Mutating a helical minibinder against a tyrosine recombinase

The binder covered a mixed surface on a tyrosine-type recombinase/integrase from Pseudomonadota: a largely hydrophobic patch of helices, bordered by loops and by arginine, lysine and histidine side chains. All structures and binding effects here are a prediction model's presumably sensible estimates, and none was measured.

Target sequence: MDHLERERANSVRSRNARLSAIRVFLKYAAHEDLTALAVIERSLAVPQKRHDKPVLGYLTRPEVHAIINAPDPKTWAGRRDRALFAFLYNTGARVSEAINLQVGSVILETAPVVHLHGKGRKRRSVPLWNETARSLKRWGQDLRDRRADAYLFPNSSGGRLSRSSVRQRLDLAVNAAGRDVPSVMAKAISPHTFRHTTAMHLLQSGIDLTVIALWLGHEDTSTTSIYMEADIAMKEEALSRLQPVTATGVRYRPPDKLMHFLQSL

Starting binder, 84 residues: MSETEREEKIEDQELQIILFDYLLSNEEERKEIDIEKMMELIEKFIKRREKKMKRMKNEEAKKRYKRFIEYLRELYKKLKERRR

The two are predicted to dock like this:
Amino acid sequence: MDHLERERANSVRSRNARLSAIRVFLKYAAHEDLTALAVIERSLAVPQKRHDKPVLGYLTRPEVHAIINAPDPKTWAGRRDRALFAFLYNTGARVSEAINLQVGSVILETAPVVHLHGKGRKRRSVPLWNETARSLKRWGQDLRDRRADAYLFPNSSGGRLSRSSVRQRLDLAVNAAGRDVPSVMAKAISPHTFRHTTAMHLLQSGIDLTVIALWLGHEDTSTTSIYMEADIAMKEEALSRLQPVTATGVRYRPPDKLMHFLQSL
Amino acid sequence: MSETEREEKIEDQELQIILFDYLLSNEEERKEIDIEKMMELIEKFIKRREKKMKRMKNEEAKKRYKRFIEYLRELYKKLKERRR
Repeated sequence: MDHLERERANSVRSRNARLSAIRVFLKYAAHEDLTALAVIERSLAVPQKRHDKPVLGYLTRPEVHAIINAPDPKTWAGRRDRALFAFLYNTGARVSEAINLQVGSVILETAPVVHLHGKGRKRRSVPLWNETARSLKRWGQDLRDRRADAYLFPNSSGGRLSRSSVRQRLDLAVNAAGRDVPSVMAKAISPHTFRHTTAMHLLQSGIDLTVIALWLGHEDTSTTSIYMEADIAMKEEALSRLQPVTATGVRYRPPDKLMHFLQSL
Repeated sequence: MSETEREEKIEDQELQIILFDYLLSNEEERKEIDIEKMMELIEKFIKRREKKMKRMKNEEAKKRYKRFIEYLRELYKKLKERRR
């Protein structure tokens, strides 16, 4: 049993909790250095992240968790959006792939998986975390049309969501998430941000770029059928290294192997 | 590792991912990519690495760095022209 599972079970840990701990530490430090007291009090009054650091082009795990869990679970659209955002993060799928995804393309049994097909590209299969699979299963119970060829993430009329609708729903979720995780308000977040975030998280967990390319659907036409069997096994291995983002918010950032790769060039 | 070095490492990782996604995407898929961020990361990478390249003693490695930086400059020029 490693510490990653205990952190997962310890539920939602957010960036707000770490920021609060830093503020408590600064107040504690004031008792050890009277000269610094006024500086420490001014530091506690200023938001700590907005002034001096570049804004990341991808989401941290607490930010992802906050956005996925922001849609209102009491509404049909909110439950759809929770499942959609969890799906986007797990798979790194393009918005076009998600809005066209059919019910029959998702297998939620043992070893859950989704079969994705980008326009002009070969099909690919992406394994799903059990938490994502559970979210999709719950959402599936709310679907009005459950035929295999029906959209998994439909609009309110049962048709295909538009890219602008997904963007609008994401903007609402980001705004709501900002109450708990203010850093999302400083970022230019689009649906593609999930894809970039997934790739960054895989890379930082030590996953090779060629595996990440397969995850994202970047295959040439010369890929053989034997590669498909190895493909799903490699993706399952990669997924096991990356902690799922769930309602509990368990987070782990793997060792940065990117610098090892760059140094080898 | 200093805070600046960590930030630079993360920016190099971001460039690697966004460049990779861009190069493997078709024209429609590229519309979803944050080109402004990509250009920013390219510019920063070139600035940081030209000084390192000048100090390199391994001539073969230096040729690789020079070729890569030259490629990034041409890509940056192409991206800038498309914004117009």

1. The first candidate had arginine in place of the binder's Ile33, a loop residue resting against target His192. It scored far below the starting design. The complex could not be modelled with confidence, but a long, positive side chain probably suited this basic neighborhood less than a compact, nonpolar one.

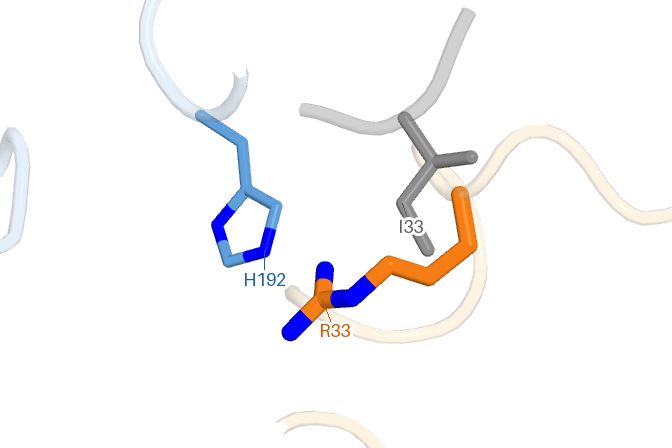
Arginine in place of Ile33 beside target His192, with the old side chain gray, the new one orange and the target blue. Dashes in these pictures mark polar contacts in a single prediction; the discussion ignores those that don't recur across predictions.

2. Next came leucine in place of Ile17, which sat in helix 1 against target His196, Ala199, Met200 and Leu203. Predicted affinity was far lower, with no reliable pose. Since both side chains are hydrophobic and equal in size, the site likely depended on where the chain branched.

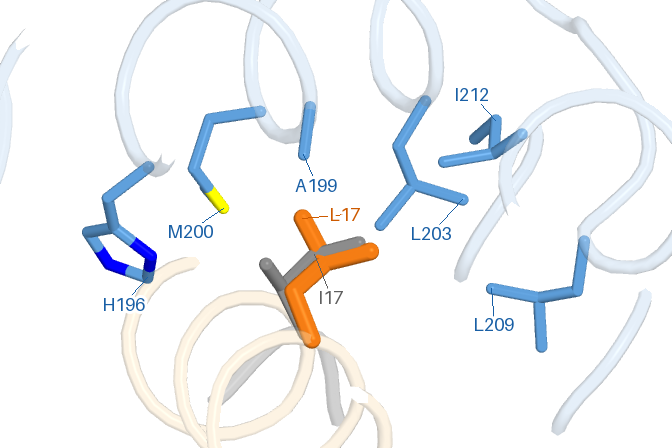
Leucine in place of Ile17, overlaid on the earlier pose with target His196, Ala199, Met200 and Leu203.

3. Lys37 in helix 3 hydrogen-bonded to the backbone of target Val55. Methionine in place of Lys37 gave a predicted loss and left the binder's placement uncertain. Methionine cannot donate that bond and apparently offered nothing to compensate.

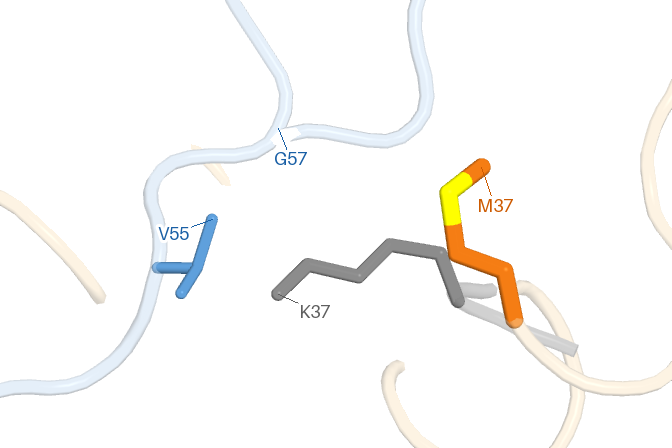
Methionine in place of Lys37, overlaid on the earlier pose with target Val55 and Gly57.

4. This candidate combined lysine in place of Glu32, which touched target His192 from helix 2, with proline in place of Glu59, a helix 4 residue without a steady target contact. The pair was predicted to destabilize the complex greatly, and no dependable pose emerged. Charge reversal near target arginines or proline's disruption of a helix could each have been responsible.

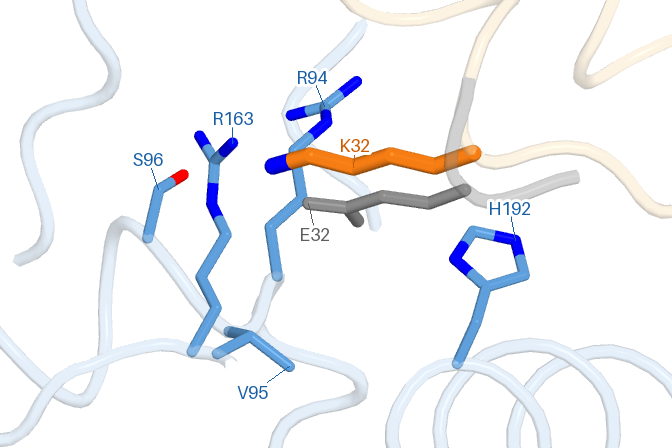
Lysine in place of Glu32, overlaid on the earlier pose with target Arg94, Arg163 and His192.

5. Serine was tried in place of Asp21, a helix 1 residue that formed a salt bridge with target Arg195 and hydrogen bonds with target His192 and His218. The predicted loss was large, and the binder could not be placed reliably. Short, neutral serine presumably could not sustain this polar network.

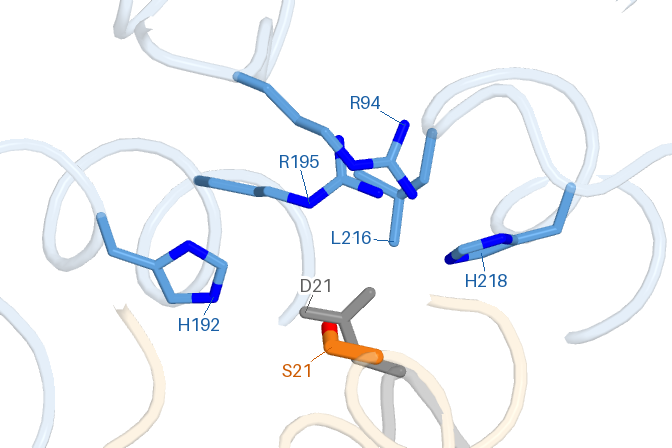
Serine in place of Asp21, overlaid on the earlier pose with target His192, Arg195 and His218.

6. Methionine in place of Leu23, which had no steady target contact from helix 1, came with tyrosine in place of Lys37, the partner of target Val55. Predicted affinity was higher than for the starting design, making this the current lead. In a shifted pose, Met23 met target Tyr227 and Tyr37 lay against target Gly57. Binder Met56 and Tyr65 also reached target Glu237 and Met234, respectively. A flat ring can lie closely over glycine, perhaps offsetting the lost hydrogen bond, but neither mutation can be credited alone.

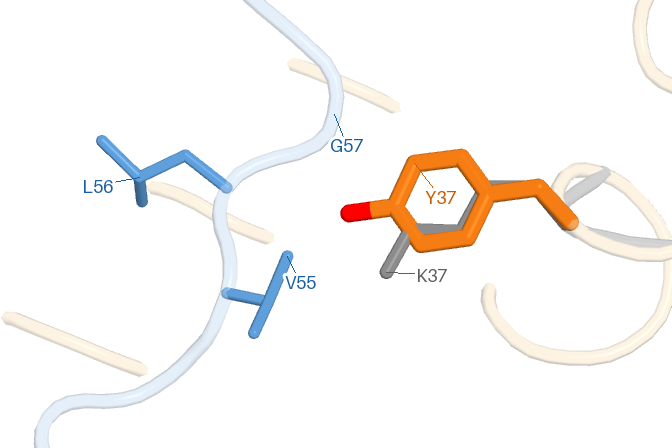
Tyrosine in place of Lys37 near target Val55, Leu56 and Gly57, with the old binder overlaid on the new pose.

7. Asparagine in place of Asp12 altered a helix 1 position with no lasting target contact. It scored about level with the current lead and was not kept. Asparagine found no partner either, suggesting that this charge mattered little.

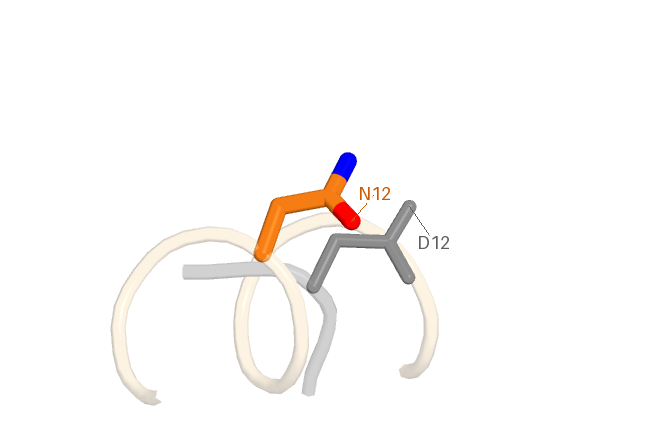
Asparagine in place of Asp12, with no target residue near enough to draw.

8. Leucine went in place of Phe20, whose ring reached from helix 1 to target Leu209, Ala213, Thr224 and Tyr227. This brought a predicted gain and became the current lead. The pose moved, Leu20 retained only the contact with target Ala213, and binder Gln16 parted from target Tyr227. The contacts did not explain the gain, though a smaller side chain may have let the helix settle better.

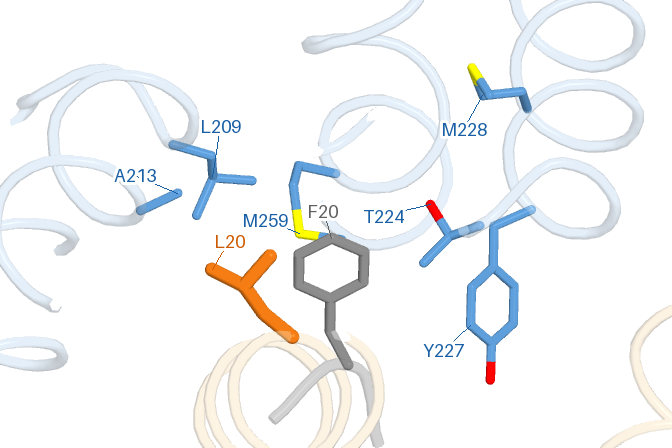
Leucine in place of Phe20 among target Leu209, Ala213, Thr224 and Tyr227.

9. Glu14 in helix 1 hydrogen-bonded to the target's His196 and Gly57 backbone, and also touched its Tyr58 and Met200. With phenylalanine in place of Glu14, predicted affinity was essentially unchanged, so the current lead stayed. The ring lay against target Tyr58, His196 and Met200, while the binder shifted and traded contacts elsewhere. Nonpolar packing may have balanced the missing hydrogen bonds.

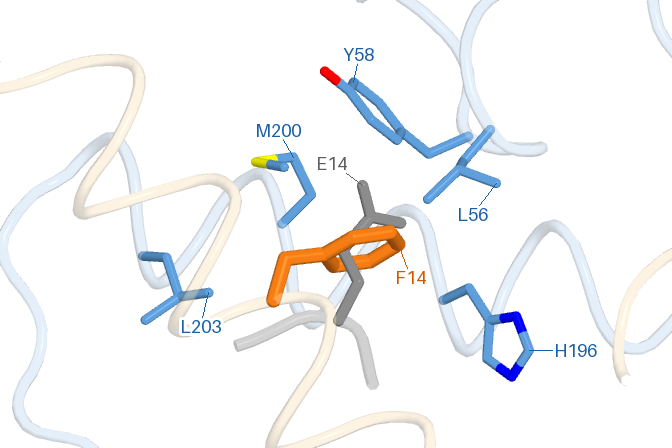
Phenylalanine in place of Glu14 near target Tyr58, His196 and Met200, with the old binder overlaid on the new pose.

10. Here proline in place of Glu29 accompanied arginine in place of Phe45. Glu29 in helix 2 formed salt bridges with target Arg94 and Arg121, while Phe45 in helix 3 made no steady target contact. The candidate scored far below the current lead and had no trustworthy pose. Lost salt bridges, a distorted helix or disturbed packing within the binder were all plausible causes.

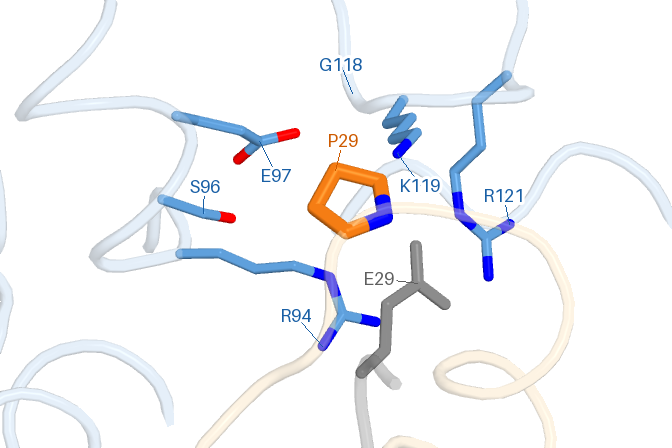
Proline in place of Glu29, overlaid on the earlier pose with target Arg94, Lys119 and Arg121.

11. Glutamate was put in place of Tyr71, a helix 4 residue touching target Ile226. The mutation was predicted to stabilize the complex and was carried forward. Glu71 had no steady partner, but the pose shifted: binder Leu24 gained a backbone hydrogen bond to target Arg94 and packing against target Leu216, while binder Asp21 and Leu24 lost their hydrogen bonds to target His218. The benefit may therefore have been indirect.

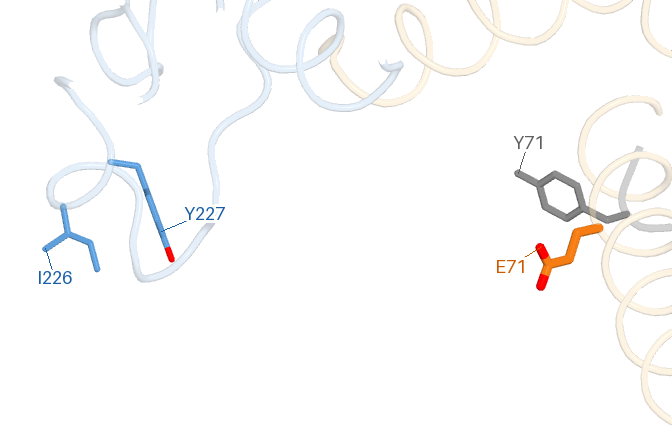
Glutamate in place of Tyr71 near target Ile226 and Tyr227.

12. Leucine in place of Glu29 changed only the residue paired with target Arg94 and Arg121. Predicted affinity was much lower, and the binding geometry was unresolved. Because leucine suits helices, the missing negative charge was the likeliest cause, which would also fit the proline candidate.

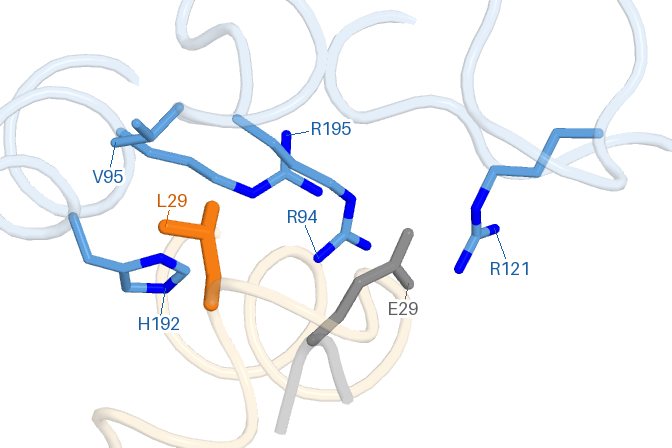
Leucine in place of Glu29, overlaid on the earlier pose with target Arg94 and Arg121.

13. Gln13 in helix 1 lay against target Met200 and Leu203 and hydrogen-bonded to target Gln204. Tryptophan in place of Gln13 produced a large predicted loss, without a convincing pose. The ring was probably too bulky and unable to reproduce the amide's bond.

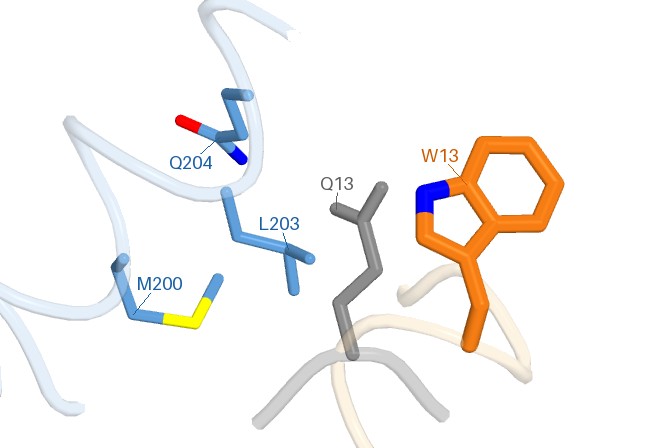
Tryptophan in place of Gln13, overlaid on the earlier pose with target Met200, Leu203 and Gln204.

14. Arginine in place of Ser25, a loop residue hydrogen-bonded to target Arg94, was paired with glutamate in place of Tyr37, which covered target Gly57. Together they scored far below the current lead, and no contacts could be assigned confidently. Repulsion from target Arg94, loss of the ring's packing or both may have contributed.

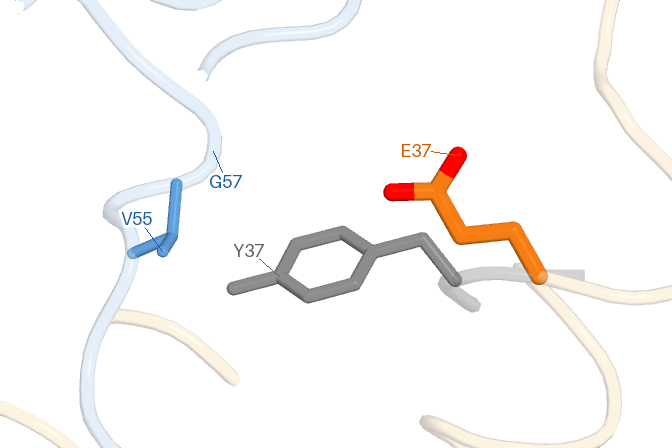
Glutamate in place of Tyr37, overlaid on the earlier pose with target Val55 and Gly57.

15. Another candidate had leucine in place of Asn26, a loop residue that only grazed target Lys119 and Arg121. It was predicted to destabilize the complex severely, leaving the pose uncertain. Such faint contacts did not account for this; asparagine may have supported the loop's shape.

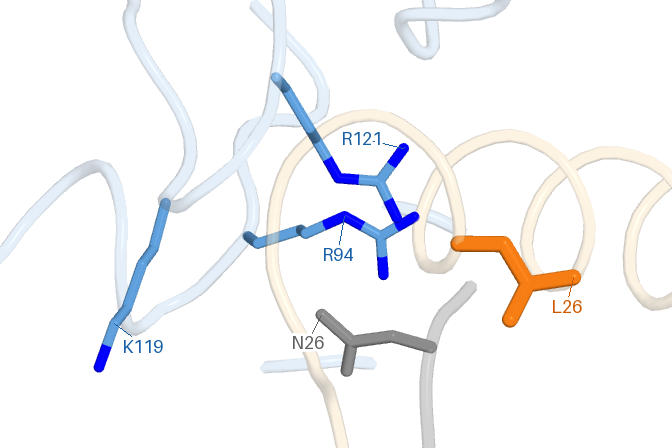
Leucine in place of Asn26, overlaid on the earlier pose with target Arg94, Lys119 and Arg121.

16. Aspartate in place of Glu3 shortened a helix 1 side chain that brushed target Lys53. There was no clear predicted gain or loss, and the current lead stood. In a shifted pose, Asp3 grazed target Gln48, and binder Leu24 lost its backbone bond to target Arg94. Either acid seemed acceptable at this edge.

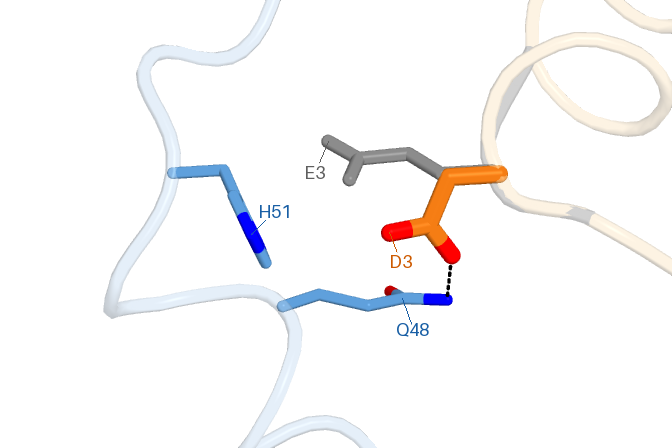
Aspartate in place of Glu3 near target Gln48 and His51, with the old binder overlaid on the new pose.

The best design overall was candidate 11, which carried Leu20, Met23, Tyr37 and Glu71. It scored far above the starting design, and its interface was predicted with confidence.

Final sequence: MSETEREEKIEDQELQIILLDYMLSNEEERKEIDIEYMMELIEKFIKRREKKMKRMKNEEAKKRYKRFIEELRELYKKLKERRR

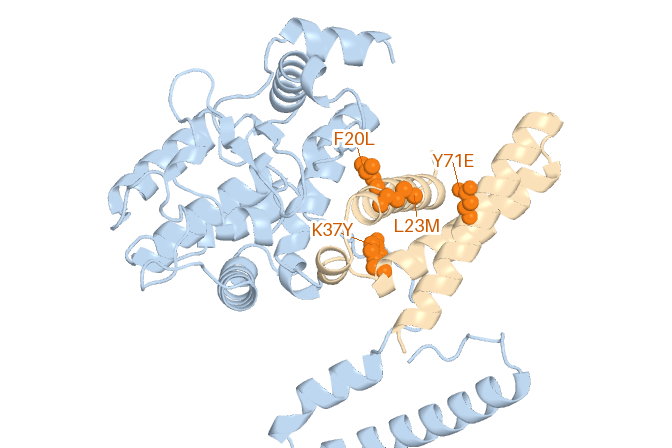
The final complex, with the target pale blue, the binder pale orange and the side chains that differ from the start as orange spheres.

For this target, the predictions favored a binder whose first helix fitted closely against the hydrophobic patch. That meant isoleucine at 17 against target Ala199, Met200 and Leu203, glutamine at 13 bonding to target Gln204, and leucine rather than phenylalanine at 20, which finished against target Leu209, Ile212 and Ala213. Binder Leu24 extended this packing to target Leu216 and His218.

Along the basic border, the predictions favored acids: binder Asp21 paired with target Arg195, Glu29 with target Arg94 and Arg121, and Glu32 with target Arg163, although Glu32 was never mutated alone. Binder Ile33 against target His192 and Asn26 in the nearby loop were worth keeping. Tyr37 and Met23 were favored as a pair, and glutamate was preferred to tyrosine at 71, while binder positions 3, 12 and 14 tolerated the mutations tried. The changes to avoid, by these predictions, were removing the acids that faced arginines, adding positive charge beside them, putting a bulky ring at 13 and altering the branching at 17.